# Side-chain replacements in a minibinder against a DUF732 protein

The target was a DUF732 domain-containing protein from Mycobacteriaceae, and the sequence used may represent a single domain. Its site was a largely helical surface presenting small polar, aromatic and charged side chains to a minibinder of 68 residues.

Target sequence: MIAVTAPPVARADDASFVDTVHSWGFPQSAPNLVSTAESACYFLRRGRDPQQVLERIERYTRVEADLARQFFTLAIAEFCPQYSGVI

Starting binder sequence: SDAEFERDLRAHFDALLANARATGDVAGALAKGEFFVRLVVDFEPLTPEQERILERQARRFLRELRRI

Computed backbone of the complex, before any changes:
Amino acid sequence: MIAVTAPPVARADDASFVDTVHSWGFPQSAPNLVSTAESACYFLRRGRDPQQVLERIERYTRVEADLARQFFTLAIAEFCPQYSGVI
Amino acid sequence: SDAEFERDLRAHFDALLANARATGDVAGALAKGEFFVRLVVDFEPLTPEQERILERQARRFLRELRRI
């Protein structure tokens, strides 16, 4: 009675996320990128202003603003889709 | 509140631990925990009590991670 695609083992989603973000030119490692995305979701759950979260992503990753926004949008879609409307 | 801060930190660390247990990827969980702490510290100024809470939760995370 074991679910074939259990949510707790969402490594396939992580790999797809990382591959996509790497293709955009992000140089960070897989654990850095996933942690940045999960941390963004953490701050949204704490009720932080989405624009402030985006600015922190931009500062932390050191990428251009439009690229940081693309990252944030994908991170929400993949890791916390309940927040898709905040941006 | 400080209690909500502690709850949210613990929940985040517990998710990292759960993933490490399910996948066996302890080194990845350690790296993610280190990045998470850095982001929390950089996001907003923490009060002295919040700093103590973060330190306690990070130490607990490391202790539990070693048991995997």
């Amino acid at each position: 009675m074991i679910a074939v695609t259990a949510p707790p083992v969402a490594r396939a989603d992580d790999a797809s996320f990382v591959d996509t973000v790497h293709s955009w030119g992000f140089p960070q490692s897989a654990p850095n990128l996933v942690s940045t995305a999960e941390s963004a979701c953490y701050f949204l759950r704490r009720g932080r202003d989405p624009q402030q979260v985006l600015e922190r992503i931009e500062r932390y990753t050191r990428v251009e603003a439009d690229l940081a926004r693309q990252f944030f949008t994908l991170a929400i879609a993949e890791f916390c889709p309940q927040y898709s409307g905040v941006i | 509140s400080d209690a909500e801060f502690e709850r949210d930190l613990r929940a985040h660390f517990d998710a990292l631990l759960a993933n490490a247990r399910a996948t066996g990827d302890v080194a990845g969980a350690l790296a993610k925990g280190e990045f998470f702490v850095r982001l929390v510290v950089d996001f907003e100024p923490l009060t002295p009590e919040q700093e103590r809470i973060l330190e306690r939760q990070a130490r607990r995370f490391l202790r539990e991670l070693r048991r995997i």

All structures and binding outcomes described here were computed predictions, not assay results.

In the starting model, binder helix 1 lay against target E38, Y42 and R46, while helix 2 ran from target P31 and S35 toward R48 and R56. Both chains had a phenylalanine numbered 43. Each design introduced one replacement into the running best and was compared with it.

## Helix 3, the Y42 contact and the interface margins

The first design carried Q57->E in binder helix 3, where the glutamine had no persistent contact with the target. In this variant, predicted recognition of the target was better. The glutamate made no lasting contact either, so no direct interaction explained the gain. Elsewhere, binder F35 shifted from target P31 to T36, binder E44 settled against target R48, and binder D8 left target Y42. The replacement was carried forward.

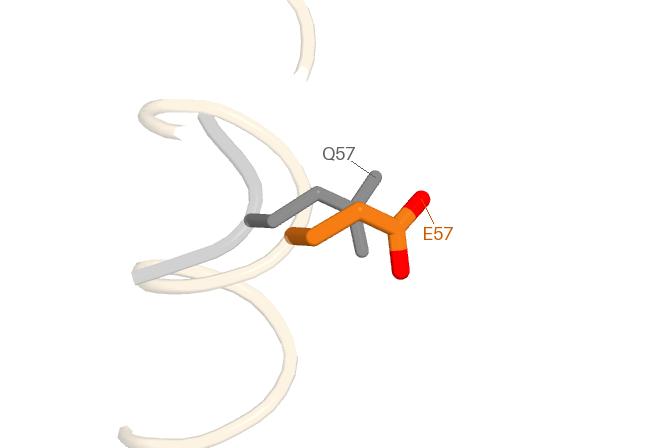
Binder Q57->E, with the old side chain gray and the new one orange; target residues, blue in other close-ups, were too distant to draw. Only one of the repeated predictions is pictured each time, with dashes for its possible hydrogen bonds; the description keeps to bonds found in a majority of the models.

F36->V replaced a helix 2 ring that rested on target Y42. Against the running best, the variant was at a large disadvantage in predicted binding. No reliable bound arrangement emerged, possibly because valine was too short to reach the tyrosine.

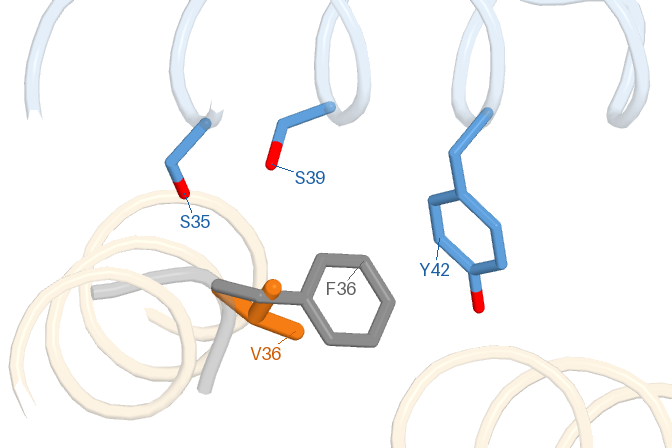
Binder F36->V with target S35, S39 and Y42.

N19->Q lengthened a helix 1 side chain that had no stable target partner. With this replacement, the binder was predicted to bind about as readily as before. The glutamine met target R11 and hydrogen-bonded to target E38, which also gained a salt bridge to binder K32. These polar contacts may only have repaid the cost of displacing water, and N19 was retained.

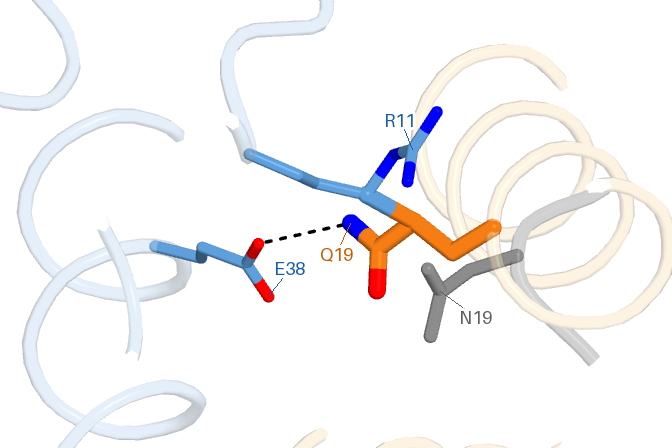
Binder N19->Q with target R11 and E38.

D42->E extended a helix 2 residue that only grazed target R56 and Y60. The variant behaved in the model as a severely compromised binder. The glutamate still brushed R56, and so small a change in contacts did not explain the loss.

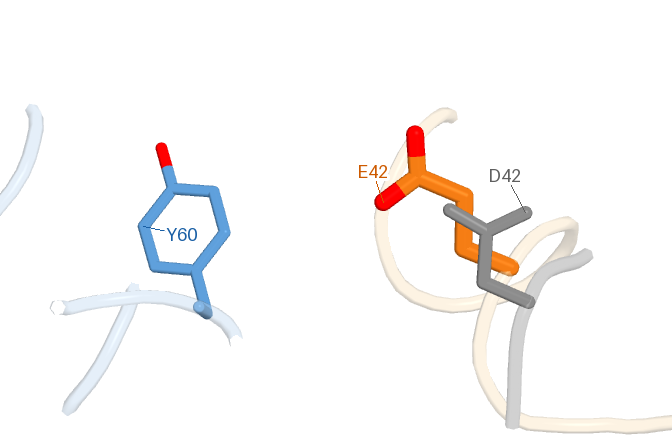
Binder D42->E with target Y60.

## Helix 1 against target E38, Y42 and R46

F5->N put a small amide in place of the binder ring that lay against target R46. In silico, this was expected to lower affinity greatly. The asparagine still touched R46, and binder D42 gained a backbone hydrogen bond with target R56. An amide probably could not substitute for the broad aromatic face that favors association with arginine.

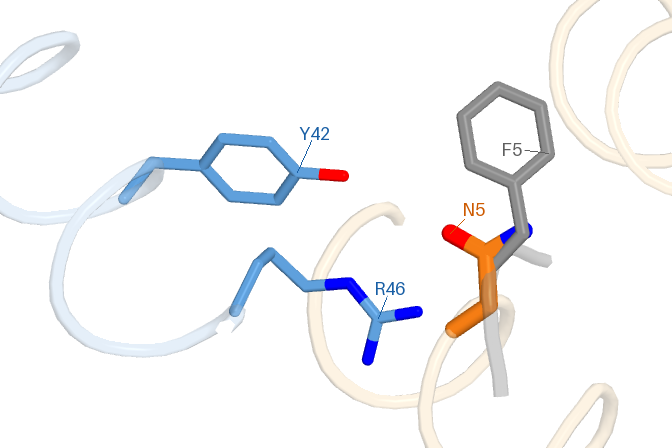
Binder F5->N with target Y42 and R46.

H12->E altered the binder histidine that sat against target E38 and Y42. In this variant, computed recognition of the target was far poorer. The binder could not be placed with confidence, plausibly because the new carboxylate repelled E38 and offered Y42 no ring.

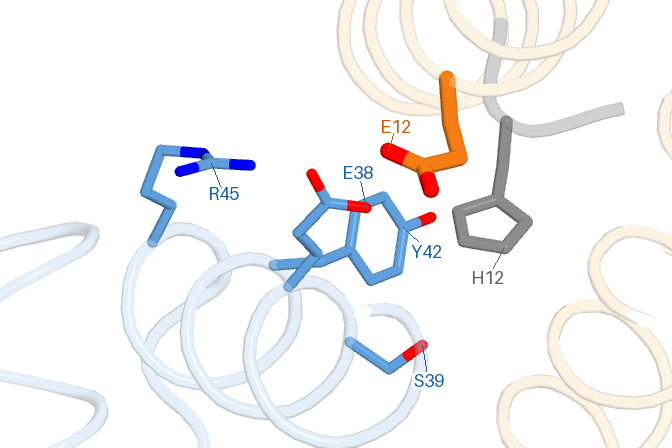
Binder H12->E with target E38, S39, Y42 and R45.

## The aromatic face of helix 2

F43->Q replaced the binder ring lodged among target F43, R48, Q52, V53 and R56, at a position that also had a backbone hydrogen bond with R56. In predicted binding, the advantage went to the running best by a wide margin. The glutamine still met target F43, R48 and R56 and hydrogen-bonded to R48, but lost Q52, V53 and the backbone bond. Binder E44 also stopped packing against R48. The new polar bond apparently did not compensate for filling this partly hydrophobic pocket less completely.

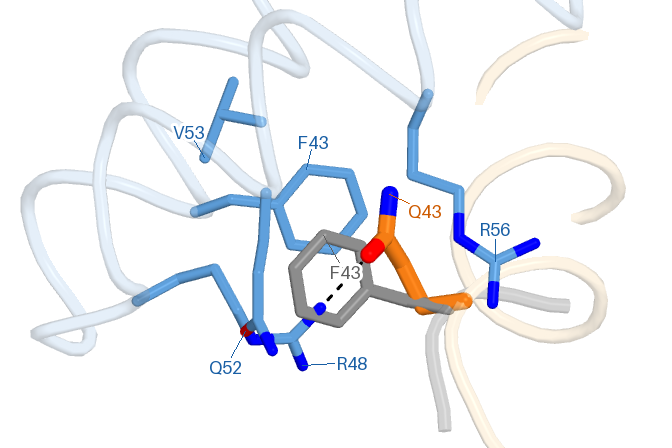
Binder F43->Q with target F43, R48, Q52, V53 and R56.

F35->D introduced a charge where the binder ring covered target N32, S35 and T36. So modified, the binder was predicted to bind much less readily. The aspartate hydrogen-bonded to N32 and S35 but no longer reached T36. Among other shifts, binder R38 met target Y60, and binder K32 lost its backbone hydrogen bond with target S35. Although polar, this patch seemed to prefer a flat cover to a carboxylate that was costly to dehydrate.

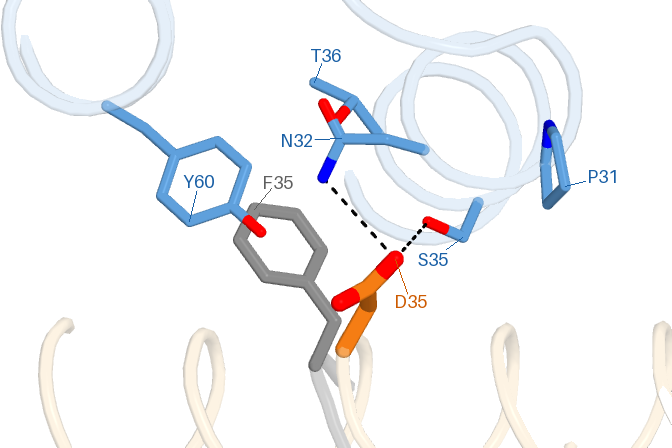
Binder F35->D with target P31, N32, S35, T36 and Y60.

F35->R placed the opposite charge at the same position over target N32, S35 and T36. This variant was modelled as a greatly impaired binder. It adopted no dependable pose. The losses with both charges suggested that the neutral ring itself mattered.

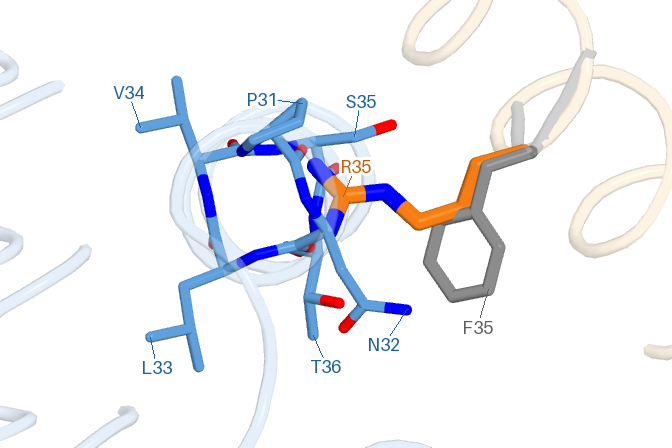
Binder F35->R, overlaid on the earlier design's pose, with target P31, N32, S35 and T36.

F43->I put a branched hydrocarbon in place of the binder ring held among target F43, R48, Q52, V53 and R56. The calculation pointed to a steep fall in affinity. No well-defined complex was obtained, which suggested that hydrophobicity without the ring's reach and flat shape was insufficient.

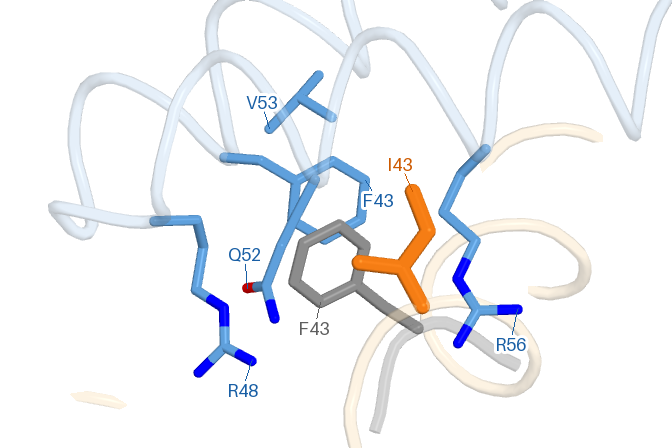
Binder F43->I with target F43, R48, Q52, V53 and R56.

F36->N exchanged the binder ring touching target Y42 for an amide. In this variant, predicted recognition was much poorer. The bound arrangement was uncertain, as it had been with valine. Since one replacement was polar and the other nonpolar, their shared lack of a large aromatic surface was the likely cause.

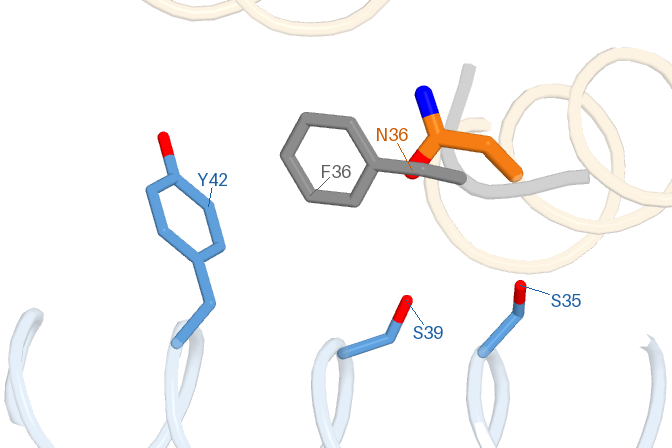
Binder F36->N with target S35, S39 and Y42.

F43->H changed the type of ring that the binder presented to target F43, R48, Q52, V53 and R56. The comparison of computed binding strongly favored the running best. The variant had no trustworthy placement on the target. Histidine, though aromatic, was probably too small and polar for this pocket.

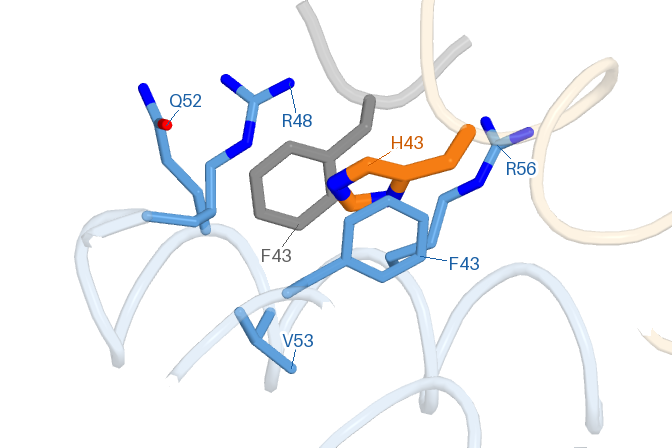
Binder F43->H with target F43, R48, Q52, V53 and R56.

## Binder rings beside charged target residues

F5->L substituted an aliphatic side chain for the binder ring on target R46. With leucine there, the binder was expected to bind less readily. Contact with R46 persisted, and the penalty was milder than with asparagine. Nonpolar bulk therefore seemed to supply part of the phenylalanine's contribution, with the rest perhaps coming from attraction between the ring and the arginine's positive charge.

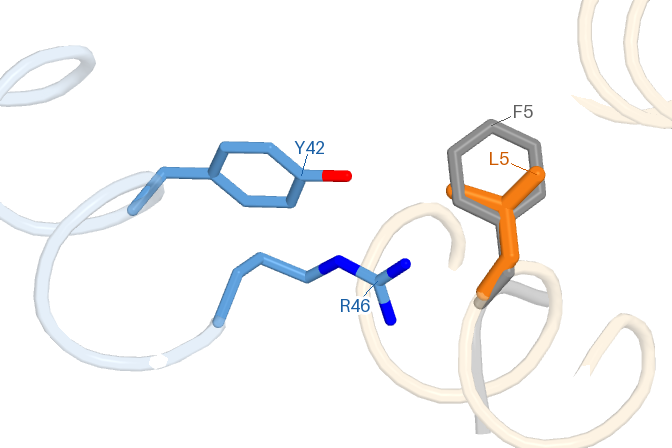
Binder F5->L with target Y42 and R46.

H12->R placed a long, basic side chain where the binder histidine met target E38 and Y42. The variant behaved computationally as a far weaker binder. The arginine formed a salt bridge with E38 but did not retain Y42. Packing also shifted elsewhere, with binder A31 and F35 reaching target P31 and F35 leaving target T36. Together with the glutamate result, this suggested that a compact ring against Y42 mattered more than complementary charge.

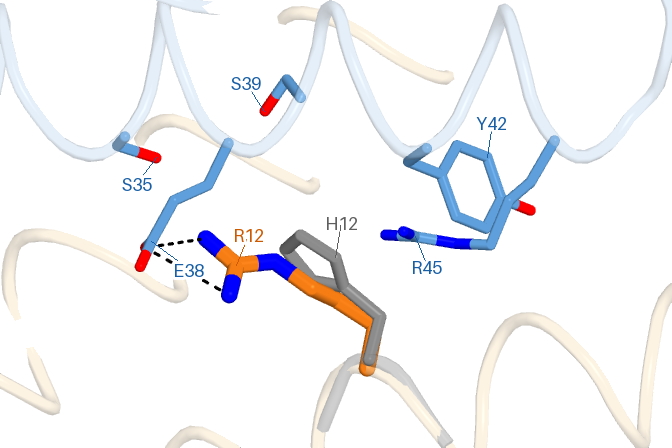
Binder H12->R with target S35, E38, S39, Y42 and R45.

F43->Y added a hydroxyl to the binder ring enclosed by target F43, R48, Q52, V53 and R56. In silico, the replacement was expected to reduce affinity, though less than the earlier ones at this position. The tyrosine kept most contacts and hydrogen-bonded to Q52, but no longer packed against Q52 or V53, and binder E44 lost its packing with R48. The pocket appeared to suit a six-membered ring best when its tip was nonpolar.

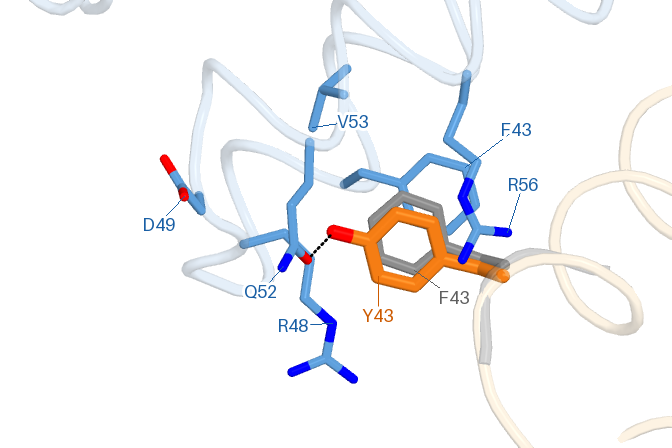
Binder F43->Y with target F43, R48, D49, Q52, V53 and R56.

## The surfaces around target Y60 and R46

L39->H replaced a helix 2 leucine that lay against target F43 and Y60. In this variant, predicted recognition of the target was far better. The histidine gave up target F43, kept Y60, settled against T36 and S39, and hydrogen-bonded to T36. Binder F36 gained a backbone hydrogen bond with target S35, and binder A31 and F35 met target P31, while binder F35 and E44 lost packing with target T36 and R48, respectively. A ring able both to pack and to hydrogen-bond probably suited this hydroxyl-rich patch better than leucine did. The design, carrying both Q57->E and L39->H, became the running best.

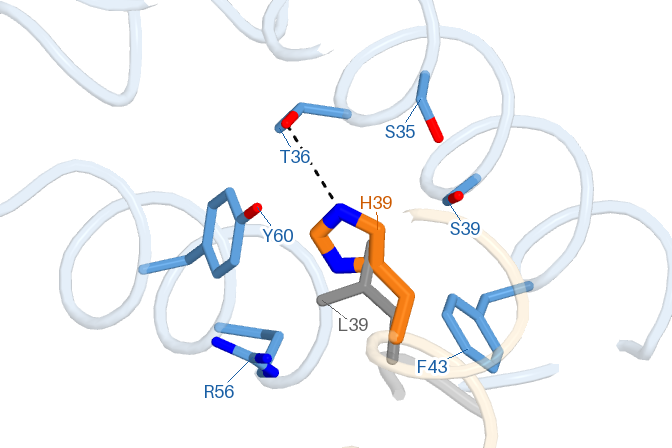
Binder L39->H with target S35, T36, S39, F43, R56 and Y60.

D8->M put a neutral side chain in place of the helix 1 aspartate that lay against target R46 and formed a salt bridge with it. In predicted binding, the running best held a large advantage. No convincing complex was found for the variant, consistent with the charge pair helping to position helix 1.

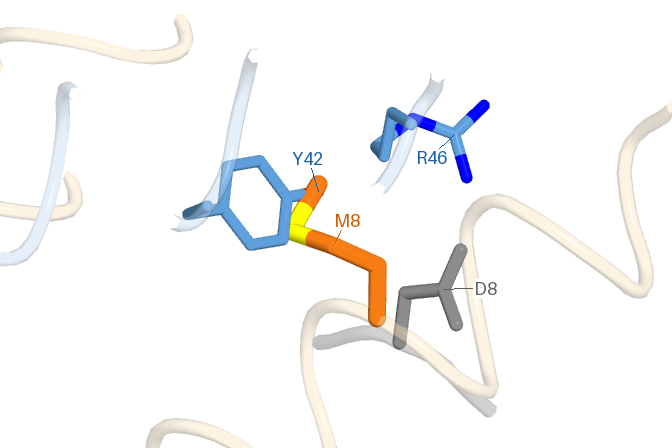
Binder D8->M, overlaid on the earlier design's pose, with target Y42 and R46.

## The interface as a whole

The best design overall combined Q57->E with L39->H. Its interface was modelled with confidence, and its predicted binding was far better than that of the starting design.

Final binder sequence: SDAEFERDLRAHFDALLANARATGDVAGALAKGEFFVRHVVDFEPLTPEQERILEREARRFLRELRRI

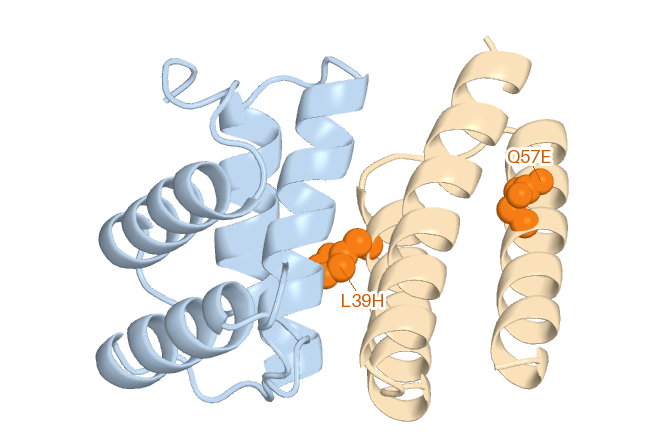
The final complex, with the target pale blue, the binder pale orange, and the side chains from Q57->E and L39->H as orange spheres.

On binder helix 2, the predictions favored phenylalanine at position 35 over target P31, N32 and S35, at position 36 against target Y42, and at position 43 in the pocket formed by target F43, R48, Q52, V53 and R56. Between these rings, histidine was preferred to leucine at position 39, where it could hydrogen-bond to target T36 while touching S39 and Y60.

On binder helix 1, they favored an aromatic F5 and an acidic D8 beside target R46, together with the compact ring of H12 against target E38 and Y42. Further salt bridges in the final model joined binder K32, D42 and E44 to target D14, R56 and R48, respectively. Of these, only D42 was varied, and the shorter acid was preferred. Glutamate was also favored at binder position 57, without a direct contact to explain it.

The predictions argued against shrinking the phenylalanines or making them more polar, placing a charge of either sign at binder position 12 or 35, and removing the acid at position 8. New hydrogen bonds and salt bridges did not rescue designs that gave up the fit of an existing ring. The favored binder kept those rings and added a hydrogen-bonding one where the target presented hydroxyl groups.